The target is a PKD domain-containing protein from Nocardioidaceae.

Target sequence: MAETIVESMPLVRPTVNMAPKPPLMTYVGLPTWLWVGEDQWSNVTGSATIGNTTVTVVAEPIRVTWDLGDGMETCTSAGRKWQQGMSSDEQTDCSYAFQHVSDFEPDGVFKVTAVISYAVNWTCSGTCLSAAGTLGEVPGFTSEATTIQVGERQSVVIR

Starting nanobody, numbered sequentially along the chain: EVQLVESGGGLVQAGGSLRLFCAASGFTVSDYAISWLRQAPGKRREWVALITPDAIKFYADSVKDRFTISRDNAKNTVSLQMNSLKPEDTAIYFCARPESPDELYRGGFYAYWGQGTQVTVSS

Backbone model:
Amino acid sequence: MAETIVESMPLVRPTVNMAPKPPLMTYVGLPTWLWVGEDQWSNVTGSATIGNTTVTVVAEPIRVTWDLGDGMETCTSAGRKWQQGMSSDEQTDCSYAFQHVSDFEPDGVFKVTAVISYAVNWTCSGTCLSAAGTLGEVPGFTSEATTIQVGERQSVVIR
Amino acid sequence: EVQLVESGGGLVQAGGSLRLFCAASGFTVSDYAISWLRQAPGKRREWVALITPDAIKFYADSVKDRFTISRDNAKNTVSLQMNSLKPEDTAIYFCARPESPDELYRGGFYAYWGQGTQVTVSS
């Protein structure tokens, strides 16, 4: 029973990663990089055998939904990890530019969570009525919240 | 009291095999979802494999087809057969159990952990 396997499936609770990394703050209009771990962006496979019938279910990650408090962002990838030494010209396919400062939020911060969604397909081997099928999309578990402070960018004259 | 004790770790060359054991006491191992997790230096703990009370088995993609989880109800143990080991498999391996049979194995939260057993795979 592919549905039974999916109900027990240990889908990922992702870790929120951002650049700038809290407790460093980010700024309104500055693209803040978002990513989940590469080990968290991977297929989950489950199987069960009854008699001569084996059903295998594969859940493949297809997007990350980010709730940033200030707004929502959906990325179709794990994002790109920021590494120390990257130039300011480096780009990512997964970022969010905050529209509001966090000053008026509880404790002066936004709370950020992420959820990975999966496409779920199954195959059957042995004595089977059908060889394969799909179970659609299912969300994984919501991350723990990570806080981030958002301020306004200022031009500083340095002599 | 609920206890989980891992054993079977060691040093092995790439391509080799090891079998880890998780001895459970204070509960019946077939009543709970039991997982293997691992933690490499500098990395967060990573889920590896899970066996449910109904003997449904799940594997992370990185270990699928190389690792096999199994349960021996008579010895109250869960084991992890690890074949075709790679340097990337180097980690401390833990077995873990949720707080209740139903509530936690869906969420991946584990209330009880063993002390871990070190697996080192040399290149």

Every structure and binding outcome here is predicted, and nothing has been measured.

## Candidate 1: F58S and G107Y

Against the target, the F58S/G107Y variant is predicted to perform far worse than the starting design, which remains the template. In the binder, F58 in CDR2 rests against target I5, S8, M9, P10 and G46, while G107 in CDR3 only grazes target R13. The variant cannot be placed reliably. Losing the ring is a plausible cause, but this pair does not separate the two effects.

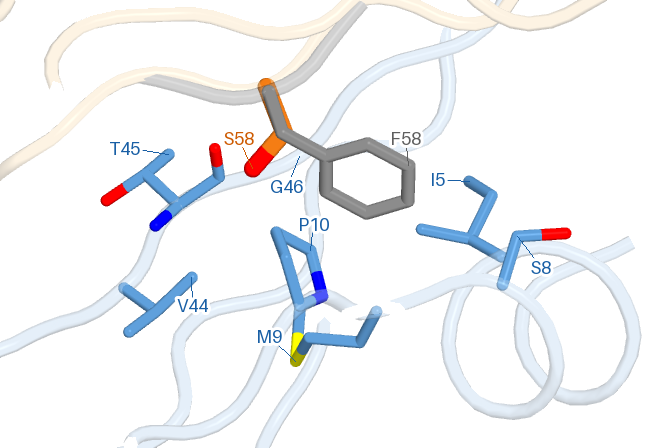
F58S laid onto the template's pose, with the old side chain gray, the new one orange and target residues, including I5, S8, M9 and P10, blue. Here and below, any dashes link polar atoms that lie close in one sampled model; some don't hold up in repeat predictions, and the text doesn't count them.

## Candidate 2: F58V

Predicted affinity after F58V is sharply reduced. No convincing bound arrangement emerges. Valine keeps the position hydrophobic, but it is probably too short to cover the target surface from I5 to P10 and across to G46 as phenylalanine does.

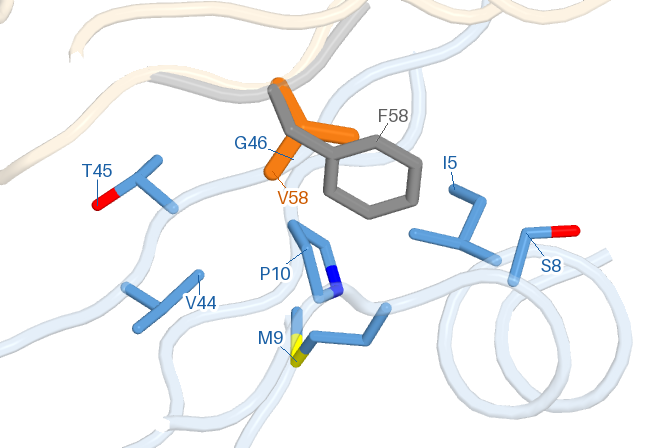
F58V laid onto the template's pose, near target I5, S8, M9, P10 and G46.

## Candidate 3: K57L

As far as modelled binding goes, K57L is strongly beneficial, and it becomes the template. Both residues make the same backbone-to-backbone hydrogen bond from CDR2 to target S47, so the contacts do not explain the gain. Leucine may better support the backbone shape that pairs with this target strand.

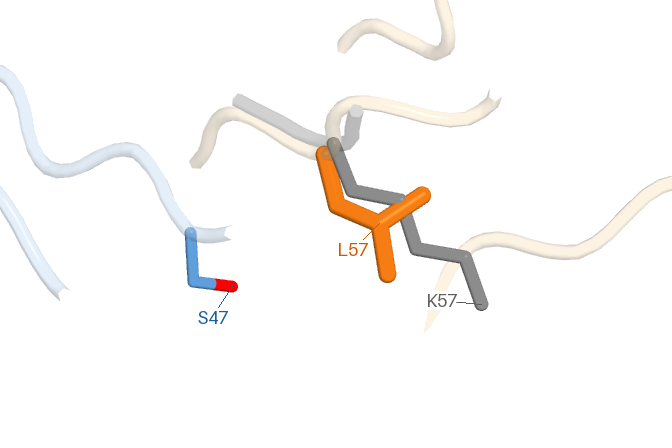
K57L beside target S47.

## Candidate 4: L104V and R106L

The L104V/R106L variant is predicted to perform worse than the template and is dropped. In CDR3, valine preserves the contact that L104 makes with target S8. R106 lies against target P10 and V12, whereas its replacement finds no lasting partner. That loss may be the cost, though neither replacement is tested alone.

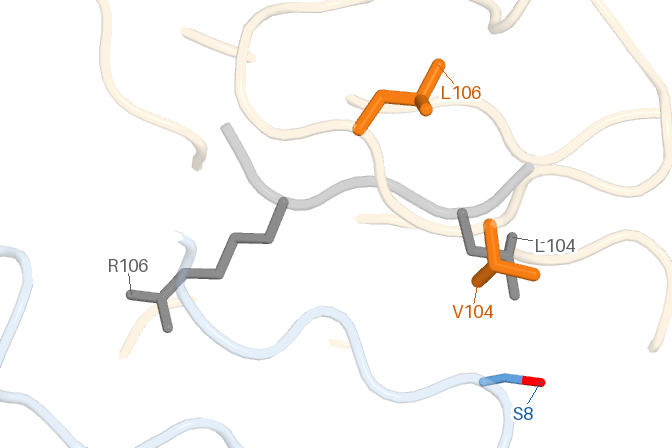
R106L and L104V with target S8, the old binder laid onto the new pose.

## Candidate 5: F58S

Computed affinity after F58S alone is greatly reduced, and the template stays. The ring's packing against target I5, S8, M9, P10 and G46 gives way to an uncertain placement. A small polar residue here is enough to do the damage, even with binder L57 present and G107 untouched.

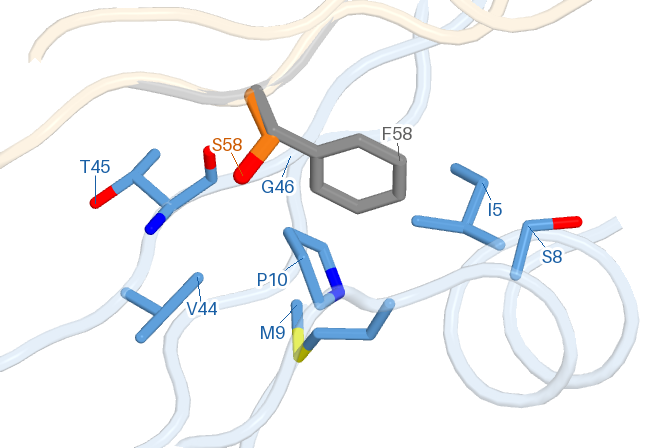
F58S superimposed on the template's pose, beside target I5, S8, M9, P10 and G46.

## Candidate 6: L57Y

For predicted binding, L57Y is strongly detrimental. Leucine's backbone pairs with target S47, but the tyrosine variant has no dependable pose to compare. A large aromatic ring may be a poor fit beside this strand pairing.

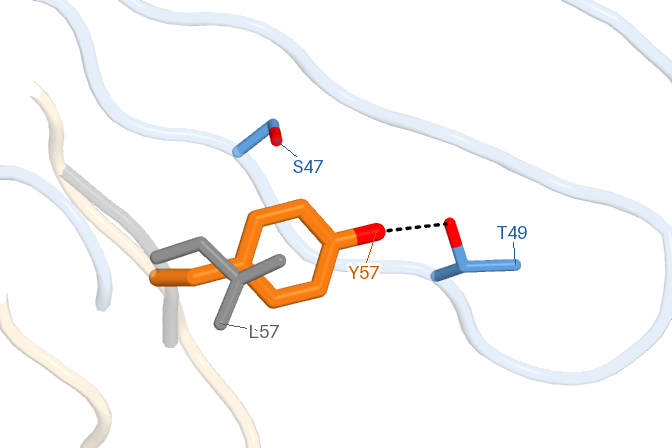
L57Y near target S47 and T49.

## Candidate 7: F58L and L104H

Against the target, the F58L/L104H variant is expected to perform far worse than the template. Both original residues touch target S8, and F58 also covers the surrounding patch. With one ring removed and a more polar residue at 104, the complex is no longer modelled with confidence. Earlier results point to position 58, although histidine may contribute.

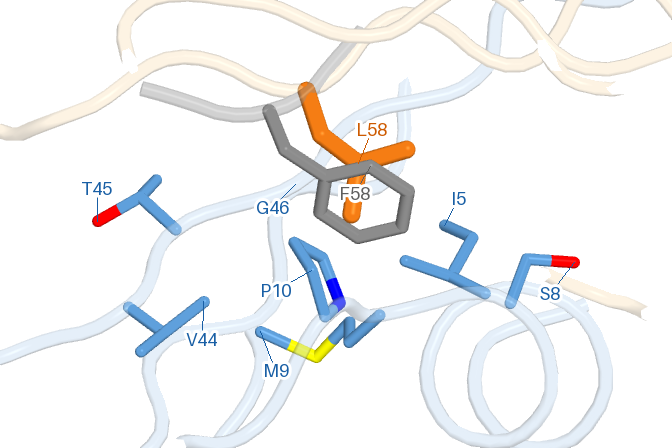
F58L among target I5, S8, M9, P10 and G46.

## Candidate 8: L50T

Predicted affinity after L50T is essentially unchanged, so the template keeps leucine. L50 in CDR2 sits against target P10, which the smaller threonine only brushes. This particular contact apparently contributes little, a reminder that residues at an interface are not equally important.

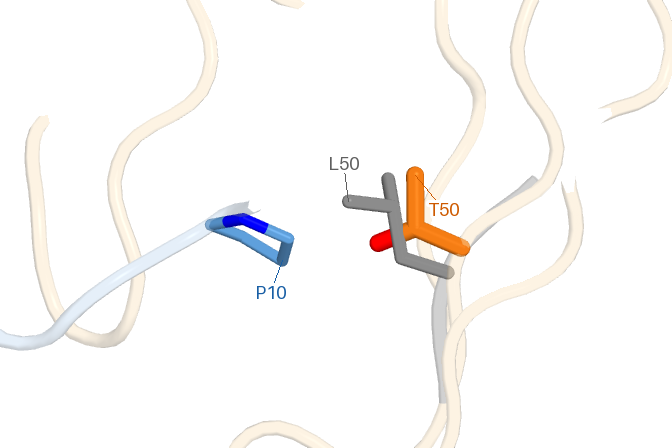
L50T next to target P10.

## Candidate 9: F58Y and Y105N

In terms of modelled binding, F58Y with Y105N is beneficial, and both enter the template. Y58 retains phenylalanine's packing and adds a hydrogen bond to the backbone of target I5. In CDR3, Y105 skims target P10 and R13, while N105 has no consistent contact here. A hydroxyl added to an already well-seated ring is an attractive explanation, but the gain belongs to the pair.

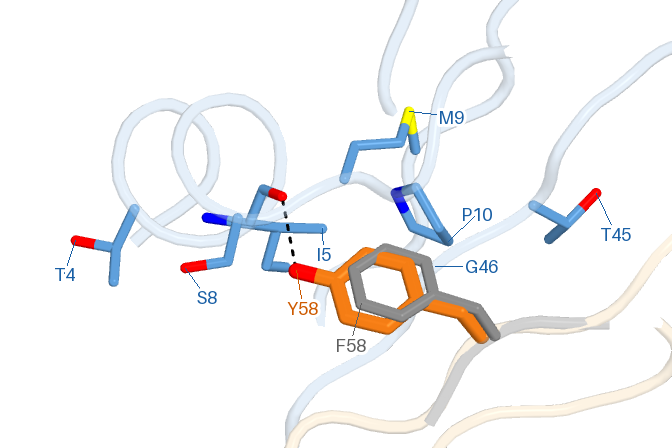
F58Y with target residues including I5, S8, M9, P10 and G46.

## Candidate 10: L57T and Y58F

The L57T/Y58F variant is predicted to perform far worse than the template. T57 keeps the backbone bond to target S47, and F58 keeps the packing but loses the hydrogen bond to target I5. Both that missing bond and the exchange of leucine for a smaller polar residue could matter.

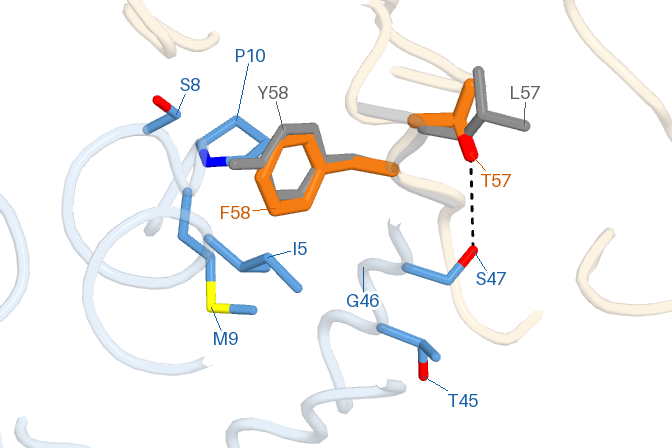
Y58F and L57T near target I5, S8, M9, P10 and S47.

## Candidate 11: L57Q

Computed affinity after L57Q is reduced, so leucine stays. The backbone bond to target S47 survives, but binder L50 no longer rests on target P10. This suggests that polar glutamine subtly changes how CDR2 sits. Given the neutral L50T result, the lost contact is unlikely to be the whole explanation.

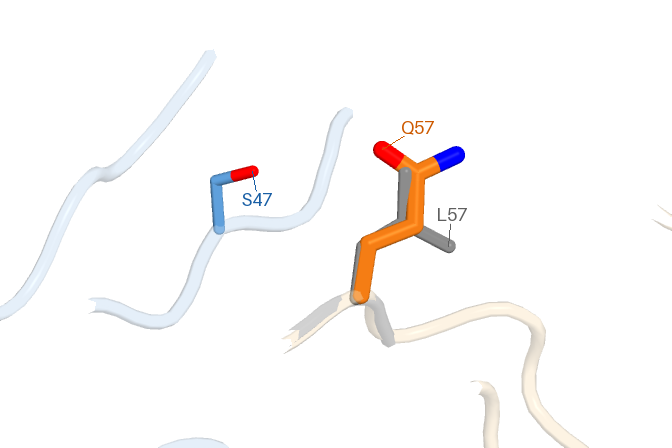
L57Q beside target S47.

## Candidate 12: I56T and L57Q

As far as predicted binding goes, I56T with L57Q is strongly detrimental. In the template, I56 in CDR2 nestles against target I5 and A48, while the variant has no trustworthy pose. L57Q alone costs less, so threonine probably adds to the penalty by offering less nonpolar surface to those two hydrophobic residues.

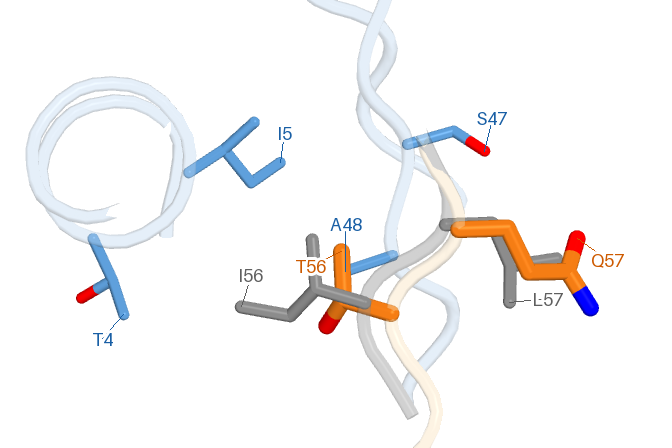
I56T and L57Q laid onto the template's pose, with target T4, I5, S47 and A48.

## Candidate 13: G108Q

Against the target, the G108Q variant is predicted to perform on par with the template and is not retained. Glycine has no regular partner, whereas glutamine reaches from CDR3 to make glancing contact with target L11, V12 and R13. Meanwhile, binder F109 loses its packing against target R13. These changes may cancel, or both may matter little.

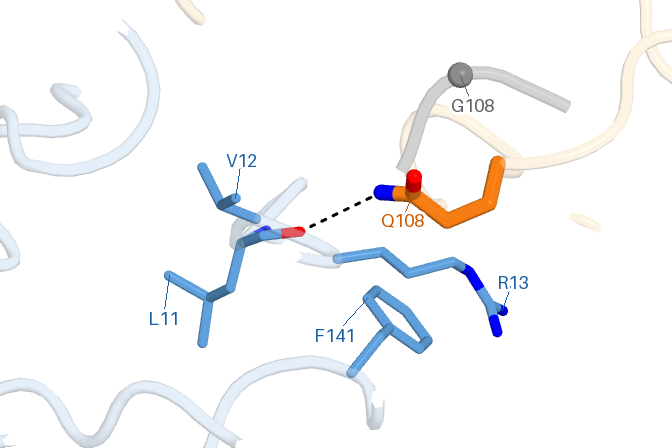
G108Q near target L11, V12, R13 and F141.

## Candidate 14: L57R

Modelled affinity after L57R is reduced. The backbone bond to target S47 persists, leaving the difference unexplained by contacts. Arginine joins lysine and glutamine as flexible polar residues that fare worse than leucine. Together with the tyrosine result, this suggests a preference for a medium-sized aliphatic side chain.

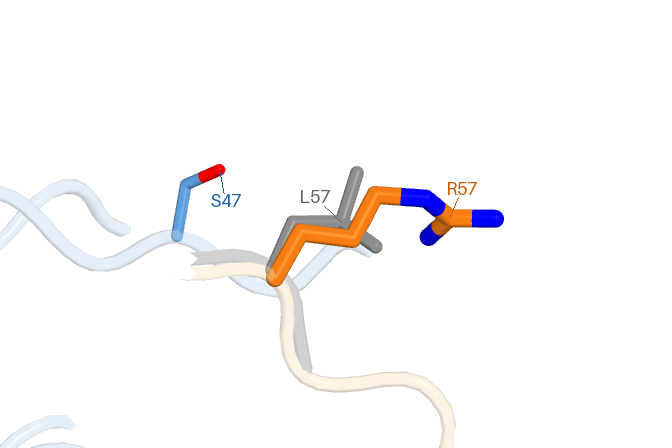
L57R beside target S47.

## Candidate 15: Y58L

For computed binding, Y58L is severely detrimental. Tyrosine supplies broad packing and a hydrogen bond to the target I5 backbone, and with leucine the binder cannot be positioned confidently. As with valine, hydrophobicity alone seems unable to substitute for the reach and flat face of a ring.

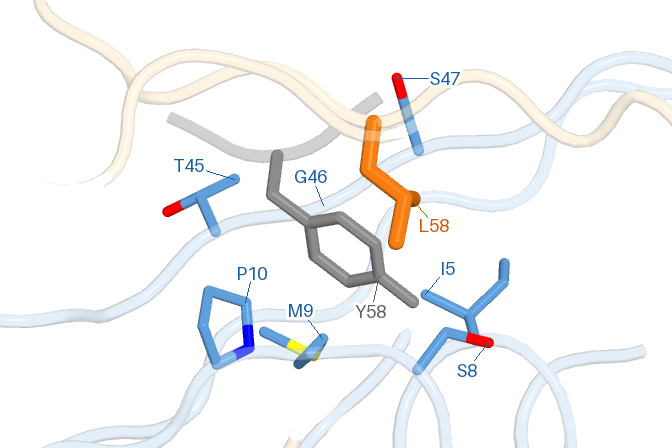
Y58L among target I5, S8, M9, P10 and G46.

## Candidate 16: I56W and G107I

The I56W/G107I variant is expected to perform far worse than the template. I56 fits against target I5 and A48, and G107 lightly touches target L11, R13 and F141. Both replacements add considerable bulk, and no reliable complex results. Crowding at either site, or the loss of glycine's flexibility in CDR3, could be responsible.

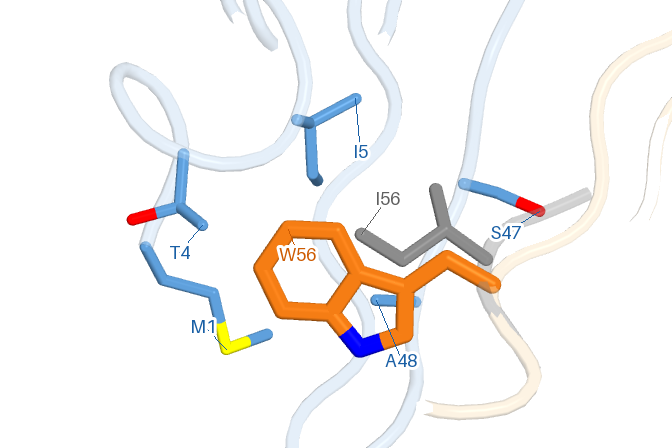
I56W near target M1, T4, I5, S47 and A48.

## Candidate 17: L104I and F109E

Predicted affinity after L104I and F109E is improved, and this pair joins the template. I104 meets target S8 just as leucine does. E109 gives up phenylalanine's packing against target R13 and lies near target E144, a like-charge pairing that would normally be unfavorable. The contacts do not account for the gain, and neither CDR3 replacement can be credited alone.

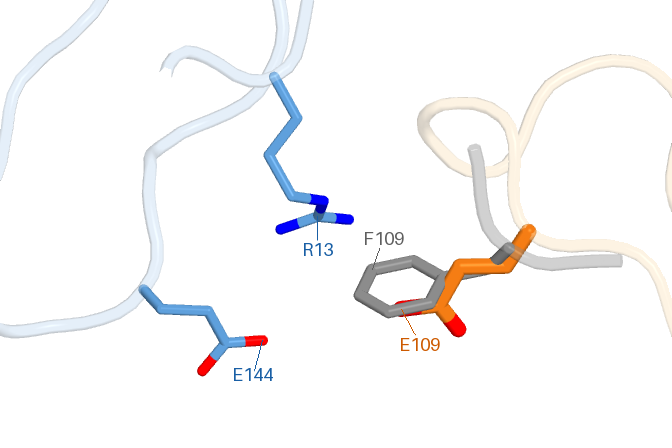
F109E with target R13 and E144.

## Candidate 18: Y58M and I104P

As far as modelled binding goes, Y58M with I104P is strongly detrimental, and the template stands. M58 still reaches target I5, S8, M9 and G46, but loses the contact with target P10 and the hydrogen bond to I5. P104 only grazes target S8, and binder N105 loses the packing against target P10 that it has in this template. The missing ring and proline's constraint on CDR3 could each loosen this patch.

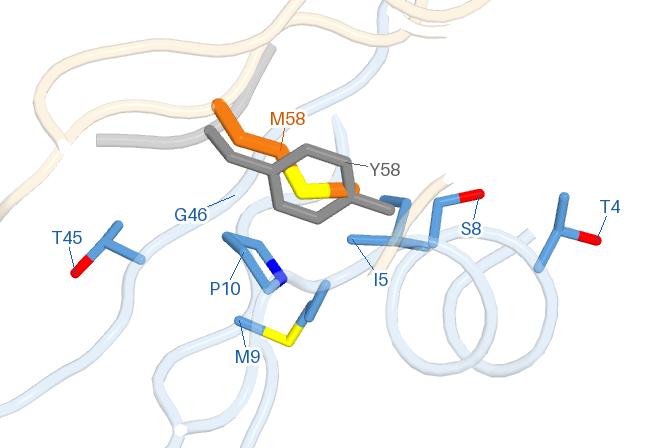
Y58M near target I5, S8, M9, P10 and G46.

## The overall best design

Candidate 17 ranks highest, with far better predicted binding than the start. It carries K57L, F58Y, L104I, Y105N and F109E, and its interface is modelled with confidence.

Final sequence: EVQLVESGGGLVQAGGSLRLFCAASGFTVSDYAISWLRQAPGKRREWVALITPDAILYYADSVKDRFTISRDNAKNTVSLQMNSLKPEDTAIYFCARPESPDEINRGGEYAYWGQGTQVTVSS

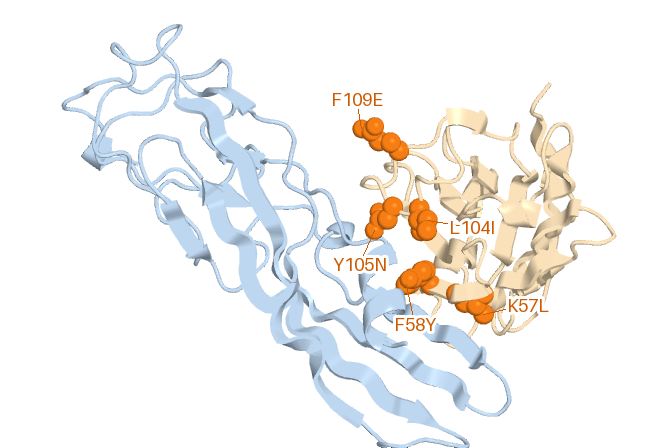
The whole final complex, with the target pale blue, the binder pale orange and the side chains that differ from the start as orange spheres.

## What this target wants

The predictions favor an interface centered on binder positions 56 to 58. Position 58 needs an aromatic ring across target I5, S8, M9, P10 and G46, and the best design uses tyrosine, which also bonds to the I5 backbone. Leucine is the best residue tried at 57, where the backbone pairs with target S47. Isoleucine at 56 appears well matched to target T4, I5 and A48, although its replacements are only tested in pairs.

Binder Y59 and D61 extend the backbone pairing to target T45 and N43. From the framework, W47 covers target P10 and V44, and K64 lies against target T45. None of these four positions is varied.

In CDR3, the favored combination places I104 against target S8, while N105 bonds to the target M9 backbone and contacts M9, P10 and F141. It also includes E109, whose individual value is unclear. Elsewhere in the binder, threonine at 50 and glutamine at 108 are tolerated without predicted benefit.

The predictions argue most clearly against nonaromatic residues at binder position 58 and against positively charged, polar or bulky aromatic ones at 57. More tentatively, they disfavor threonine or tryptophan at 56, histidine or proline at 104, losing R106, and adding bulk at 107.